# Nanobody design against UPF0122 protein HG454_002255

The binder covers a helical surface of UPF0122 protein HG454_002255, from a Clostridiales bacterium. Leucine, phenylalanine and tyrosine side chains lie there alongside charged glutamates and lysines.

Target sequence, possibly one domain of the protein: MEEKIIYYGTLLELYGELLTDKQYSAIDKYYNMDLSLSEIAQEDKITRQAVRDNIKKAEEKLEFFESKLKLYKNFKKEDNIVSKLERNIINLTAKITTLSIDKYEKEKLDNTLKEIIKNVDSLKKI

Starting nanobody (VHH): QVQLVESGGGLVQPGGSLRLSCAASGFTFSDYIMNWYRQVPGQGLEWVTSILPRGTTYYADSVKGRFTVSRDNPKSTVSLQMNSLKPEDTGVYYCMALYAYEDGGEHWGQGTQVTVSS

Backbone model:
Amino acid sequence: MEEKIIYYGTLLELYGELLTDKQYSAIDKYYNMDLSLSEIAQEDKITRQAVRDNIKKAEEKLEFFESKLKLYKNFKKEDNIVSKLERNIINLTAKITTLSIDKYEKEKLDNTLKEIIKNVDSLKKI
Amino acid sequence: QVQLVESGGGLVQPGGSLRLSCAASGFTFSDYIMNWYRQVPGQGLEWVTSILPRGTTYYADSVKGRFTVSRDNPKSTVSLQMNSLKPEDTGVYYCMALYAYEDGGEHWGQGTQVTVSS
């Protein structure tokens, strides 16, 4: 699931303008905004199956273009993943700094962040 | 019926510029992703750049900042402006058209020779 999220998120950056608006919206909400199928269905006022079908069609189009153009393959996969993780860490750190939560909960989040940063730094050295 | 014809290649000194053109016929040009590839001696076929129907562009790292791809949909042409040319840019440059919206044809031109040498 995590590899799939990164993969389709990157394909969407590369090829997303080739999708219909409905396909783009559904797959973006699912992979980039981390909404469930039910949440997307409620927002878009369609069935869960229609959401699943839109996402599946978007995935198939993205895979087709990648099979022909290989833009994802041509970028260094690990550099792409590391760059996205670094951006996500920056955004998450900023959000944690502004949360009104108690000291123990904030310390738990900070420790988790430190572990994630350490793991990302290890990937940069390979 | 479908035809892609590259032109504008030639011999140029290092640091020089060339503008390649690819003229398309026999299909609805605005529905296609247009691509440039090159065959560099000893390295095989290399992707250079792509331009999507709405104008979004992508470049290989080796050419970023030096090459600019553009398209003219009314004239059914795609162009590649190549600046600050280096000897390693030498090769046969190919235009390729890929249908943008579903499984469809891909079409290749004959290629145009670019030689960068003193």

All structures and binding effects here are computed by a model, not measured. Numbering is sequential along each chain rather than by an antibody scheme. Every mutation is in the binder, and each candidate is built from and compared with the incumbent, the best design so far. The first incumbent is the starting nanobody, which the model cannot place on the target with confidence.

## 1. R54L, T56F, D103W

With R54L and T56F in CDR2 and D103W in CDR3, predicted affinity decreases. Two charges and a hydroxyl give way to hydrophobic groups, but the binder still has no reliable placement, so contacts cannot explain the loss. The starting design stays.

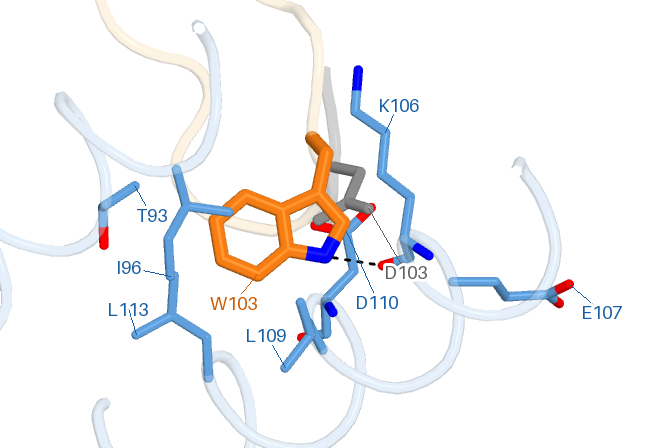
D103W near target I96, D110 and L113, with the old binder overlaid on the new pose (old side chain gray, new orange, target residues blue). Dashes in these pictures mark polar contacts in a single prediction; the text counts only contacts that most of the models share.

## 2. L52I, Y58M, G104V

This candidate combines L52I and Y58M in CDR2 with G104V in CDR3, and predicted affinity decreases. It removes an aromatic ring and adds two β-branched residues, which restrict the backbone. The pose remains uncertain, leaving the cause open.

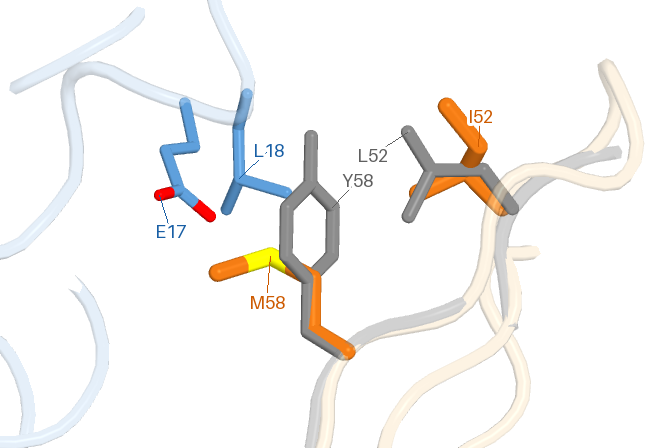
Y58M and L52I near target E17 and L18, with the old binder overlaid on the new pose.

## 3. T56S, L98P

T56S in CDR2 and L98P in CDR3 lower predicted affinity. Serine keeps the hydroxyl, while proline constrains the backbone and removes its hydrogen-bond donor. There are no dependable contacts to compare.

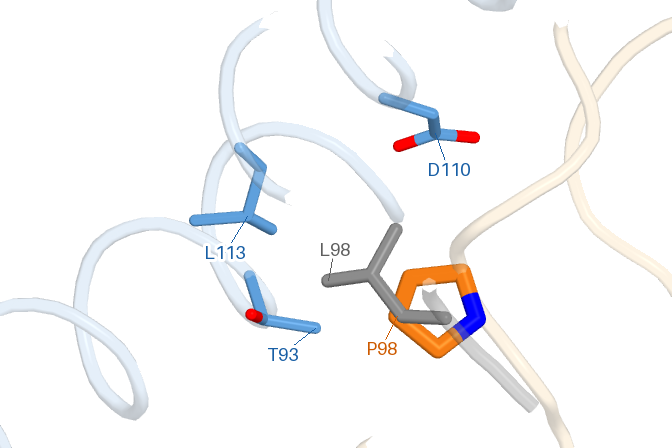
L98P near target T93, D110 and L113, with the old binder overlaid on the new pose.

## 4. I33V, N35D, D103L

I33V and N35D in CDR1, together with D103L in CDR3, decrease predicted affinity. The set shortens a hydrophobic side chain and moves a negative charge from one loop to another. Again, no settled interface accounts for the result.

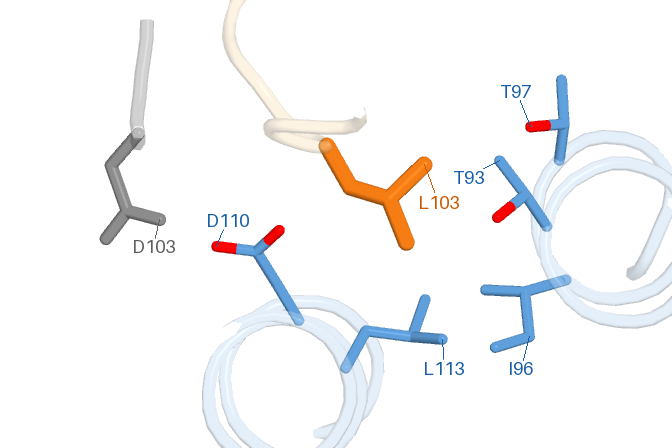
D103L near target T93, I96 and L113, with the old binder overlaid on the new pose.

## 5. Y101H, E106Q

After Y101H and E106Q, both in CDR3, predicted affinity is essentially unchanged. Contacts can now be described, though they are faint: H101 grazes target K61 and F65, and Q106 brushes target K68. Neither mutation is kept.

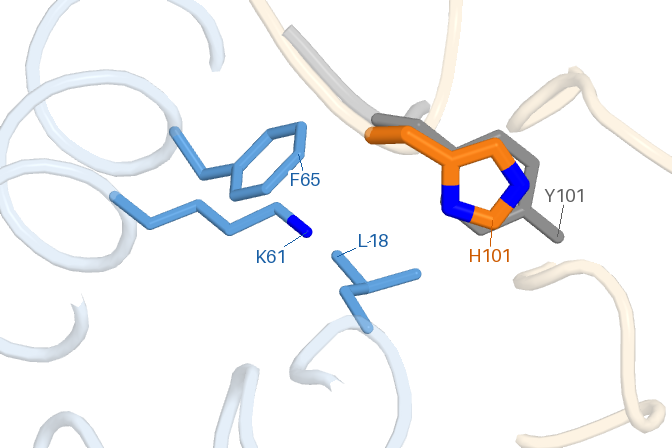
Y101H with target L18, K61 and F65.

## 6. Y99W, Y101L, D103L

The CDR3 mutations Y99W, Y101L and D103L decrease predicted affinity. The loop becomes more hydrophobic without gaining a trustworthy pose, so added oiliness alone does not seem to be enough.

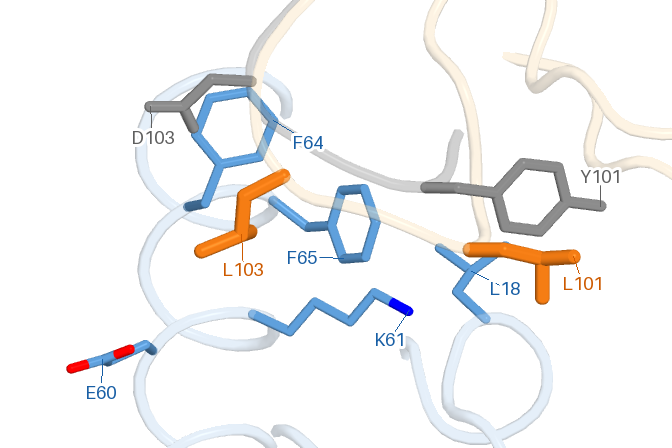
Y101L and D103L with target L18, E60, K61, F64 and F65.

## 7. S50W, Y58W, Y99F

S50W and Y58W enlarge CDR2, Y99F removes a hydroxyl from CDR3, and predicted affinity decreases. With the placement still unresolved, contacts give no explanation. The starting design remains the incumbent.

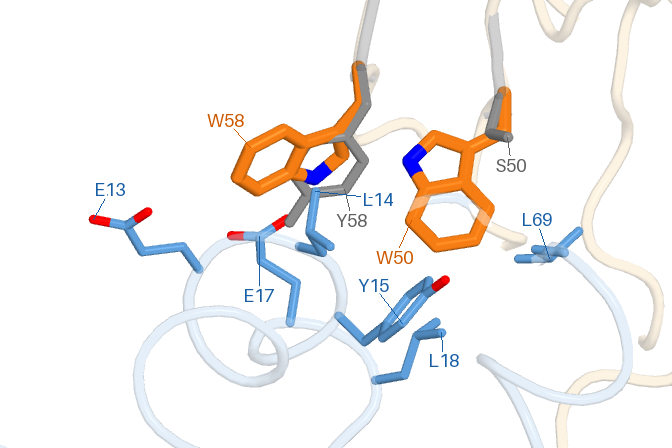
Y58W and S50W near target L14, Y15, E17 and L18, with the old binder overlaid on the new pose.

## 8. R54K, E102D, D103I

With R54K in CDR2 and E102D and D103I in CDR3, predicted affinity increases. The binder now has a defined pose. I103 packs against target E60 and F64, D102 rests against target K61, and K54 just reaches target E17.

Isoleucine plausibly suits the phenylalanine ring, and replacing aspartate removes a negative charge near E60. D102, in turn, keeps an acid beside a lysine. The mutations arrive together, so none can take the credit alone. All three carry forward in the new incumbent.

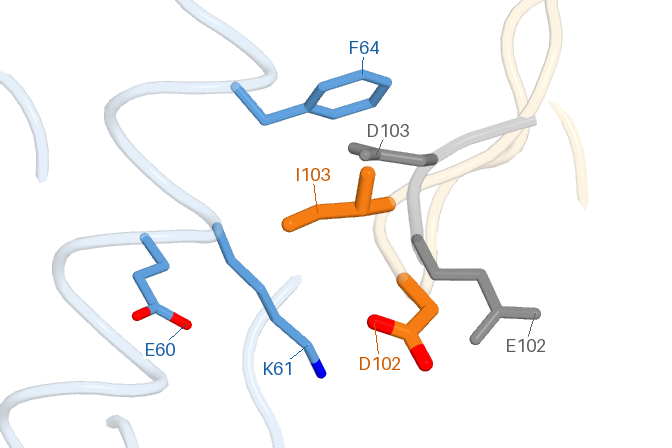
D103I and E102D with target E60, K61 and F64.

## 9. P53A, Y99H, E106L

P53A in CDR2, with Y99H and E106L in CDR3, decreases predicted affinity sharply. In the incumbent, P53 and Y99 make only glancing contact with target L18 and F65, respectively, while E106 forms a salt bridge with target K68. The candidate loses its defined pose. Leucine cannot form that bridge, but neither can the glutamine tolerated on the starting design in candidate 5, so the charge may not be the whole explanation.

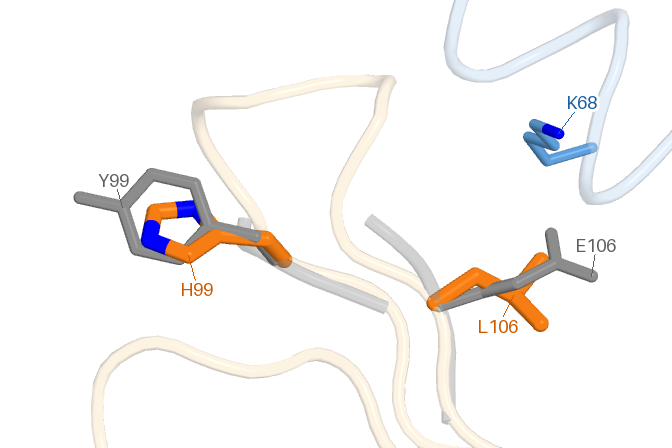
E106L and Y99H with target K68, the variant overlaid on the earlier design's pose.

## 10. I103D, G104S

Introducing I103D and G104S into CDR3 decreases predicted affinity. D103 still lies against target F64 but loses the contact with target E60, possibly because the two acids repel. G104 brushes F64, whereas S104 has no lasting target contact. Either mutation could contribute, and both are dropped.

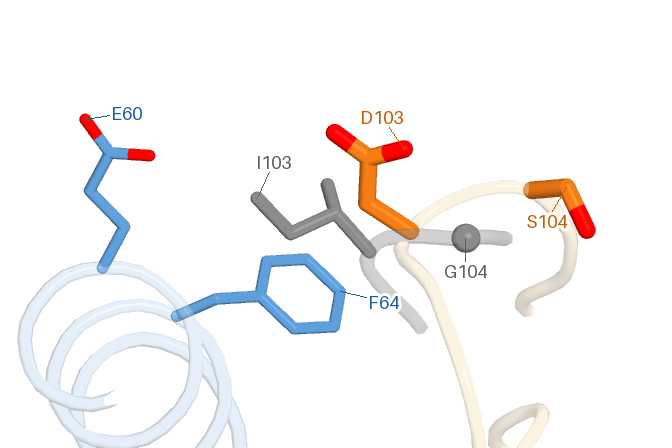
I103D and G104S with target E60 and F64.

## 11. T56D, A100P

T56D in CDR2 and A100P in CDR3 bring a large decrease in predicted affinity. The incumbent's T56 hydrogen-bonds to target E17, and its A100 lightly touches target L18 and F65. The candidate cannot be placed reliably. Aspartate would face E17 with a like charge instead of a hydroxyl, and proline may distort CDR3.

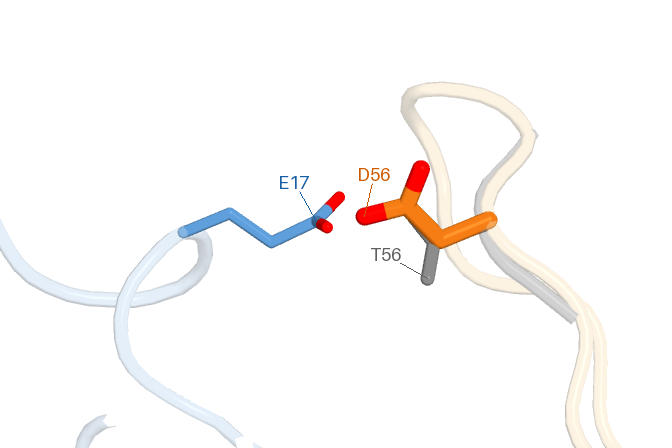
T56D with target E17, the variant overlaid on the earlier design's pose.

## 12. L98I, Y101T

For L98I and Y101T, both in CDR3, predicted affinity decreases steeply. L98 sits against target F64, F65 and K68. Y101 packs against target L18 and hydrogen-bonds through its backbone to target K61. After the mutations, the pose is uncertain. Isoleucine is as hydrophobic as leucine, which suggests that shape matters, or that the smaller residue at 101 is to blame.

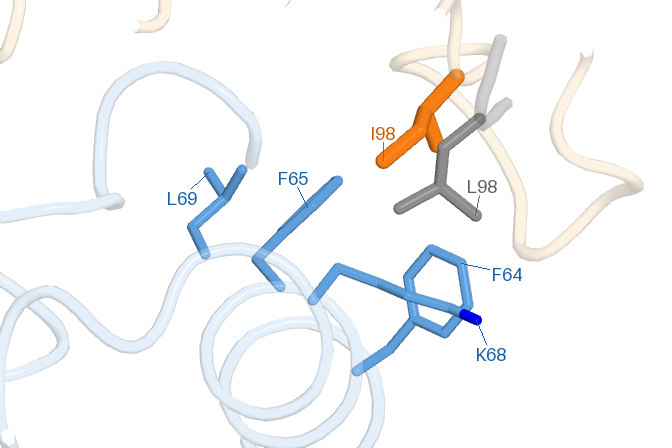
L98I with target F64, F65, K68 and L69.

## 13. N35L, I103H

Pairing N35L in CDR1 with I103H in CDR3 greatly decreases predicted affinity. N35 only skims target L69, while I103 packs against target E60 and F64. The candidate has no dependable pose. A polar ring may fit F64 less well than isoleucine, although N35L could also disturb the binder's own packing.

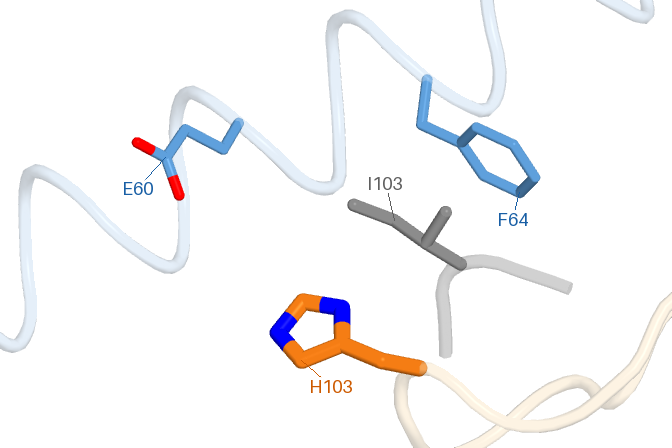
I103H with target E60 and F64.

## 14. M96Y, L98E

With M96Y and L98E at the start of CDR3, predicted affinity decreases markedly. The model again fails to settle on a placement. M96 has no persistent target contact, so its effect would probably be indirect. L98E puts a charge where leucine meets target F64 and F65, a likely cost even with target K68 nearby. Candidate 8 is still the incumbent.

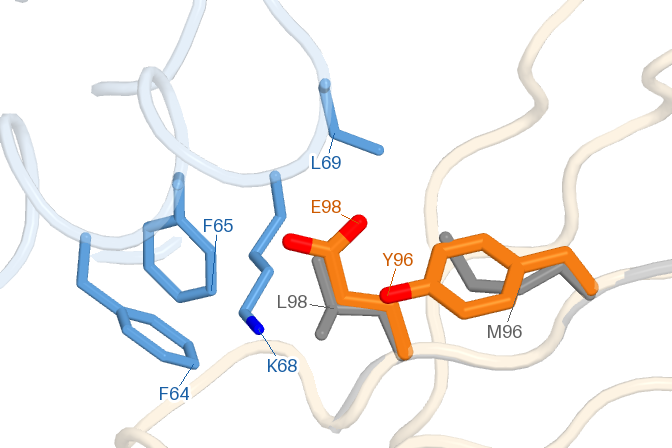
L98E and M96Y with target F64, F65, K68 and L69, the variant overlaid on the earlier design's pose.

## 15. L52F, T57I

With L52F and T57I, both in CDR2, predicted affinity increases sharply. L52 packs against target E17 and L18. F52 keeps both and also reaches target Y15, L69 and L71, so the larger ring appears to fill a mostly hydrophobic patch that leucine only partly covers. Elsewhere, binder E106 gains packing against target K68.

Position 57 makes no consistent target contact before or after. That points to F52 as the likelier cause, though no candidate separates the two. Both mutations carry forward in the new incumbent.

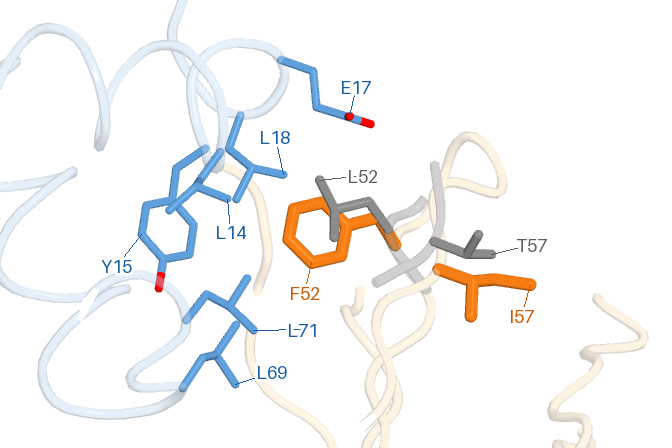
L52F and T57I with target Y15, E17, L18, L69 and L71.

## 16. F52L, D102E, I103D

F52L in CDR2, with D102E and I103D in CDR3, restores three starting residues and decreases predicted affinity substantially. L52 retreats to target E17 and L18. E102 only grazes target K61, and D103 keeps target F64 but loses target E60. Binder E106 also stops packing against target K68. K54 and I57 are still present, so they do not sustain the predicted gain by themselves. The incumbent stays.

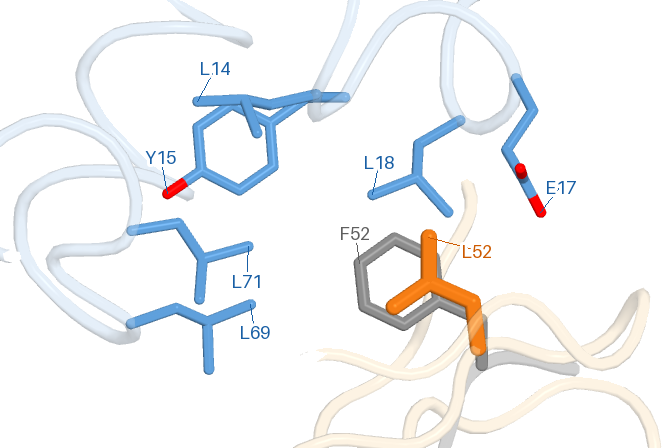
F52L with target Y15, E17, L18, L69 and L71.

## The final design

Candidate 15 is the best overall, carrying L52F, R54K, T57I, E102D and D103I. Its predicted affinity is far above that of the start, and its modelled interface is moderately confident.

Final sequence: QVQLVESGGGLVQPGGSLRLSCAASGFTFSDYIMNWYRQVPGQGLEWVTSIFPKGTIYYADSVKGRFTVSRDNPKSTVSLQMNSLKPEDTGVYYCMALYAYDIGGEHWGQGTQVTVSS

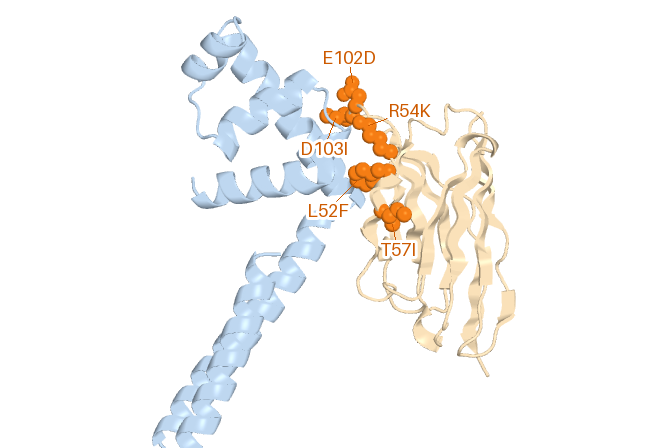
The final complex, with the target pale blue, the binder pale orange and side chains that differ from the start as orange spheres.

## What this target wants from a binder

The predictions favor well-shaped hydrophobic side chains over the target's leucines and aromatic rings. In CDR2, that means phenylalanine at 52 reaching target Y15, L18, L69 and L71, with Y58 against target L14 and L71. In CDR3, it means leucine at 98 against target F64, F65, K68 and L69, and isoleucine at 103 against target E60 and F64. Binder I33 covers target L18, F65 and L69, while framework W47 meets target L71 and N74.

The polar positions favor complementary partners: a hydroxyl at 56 for target E17, a short acid at 102 beside target K61, and glutamate at 106 for target K68. Binder Y37 and Y58 hydrogen-bond to the backbone of target K68 and L14, respectively, and the backbone of binder Y101 bonds to target K61. Binder D61 sits near the like-charged target E78, a possible liability that remains untested.

The predictions disfavor acids at 56 and 103, which face target glutamates, as well as replacing L98, shrinking F52, putting proline into CDR3 and adding hydrophobic bulk indiscriminately. Every candidate combines mutations, so each of these preferences is an inference.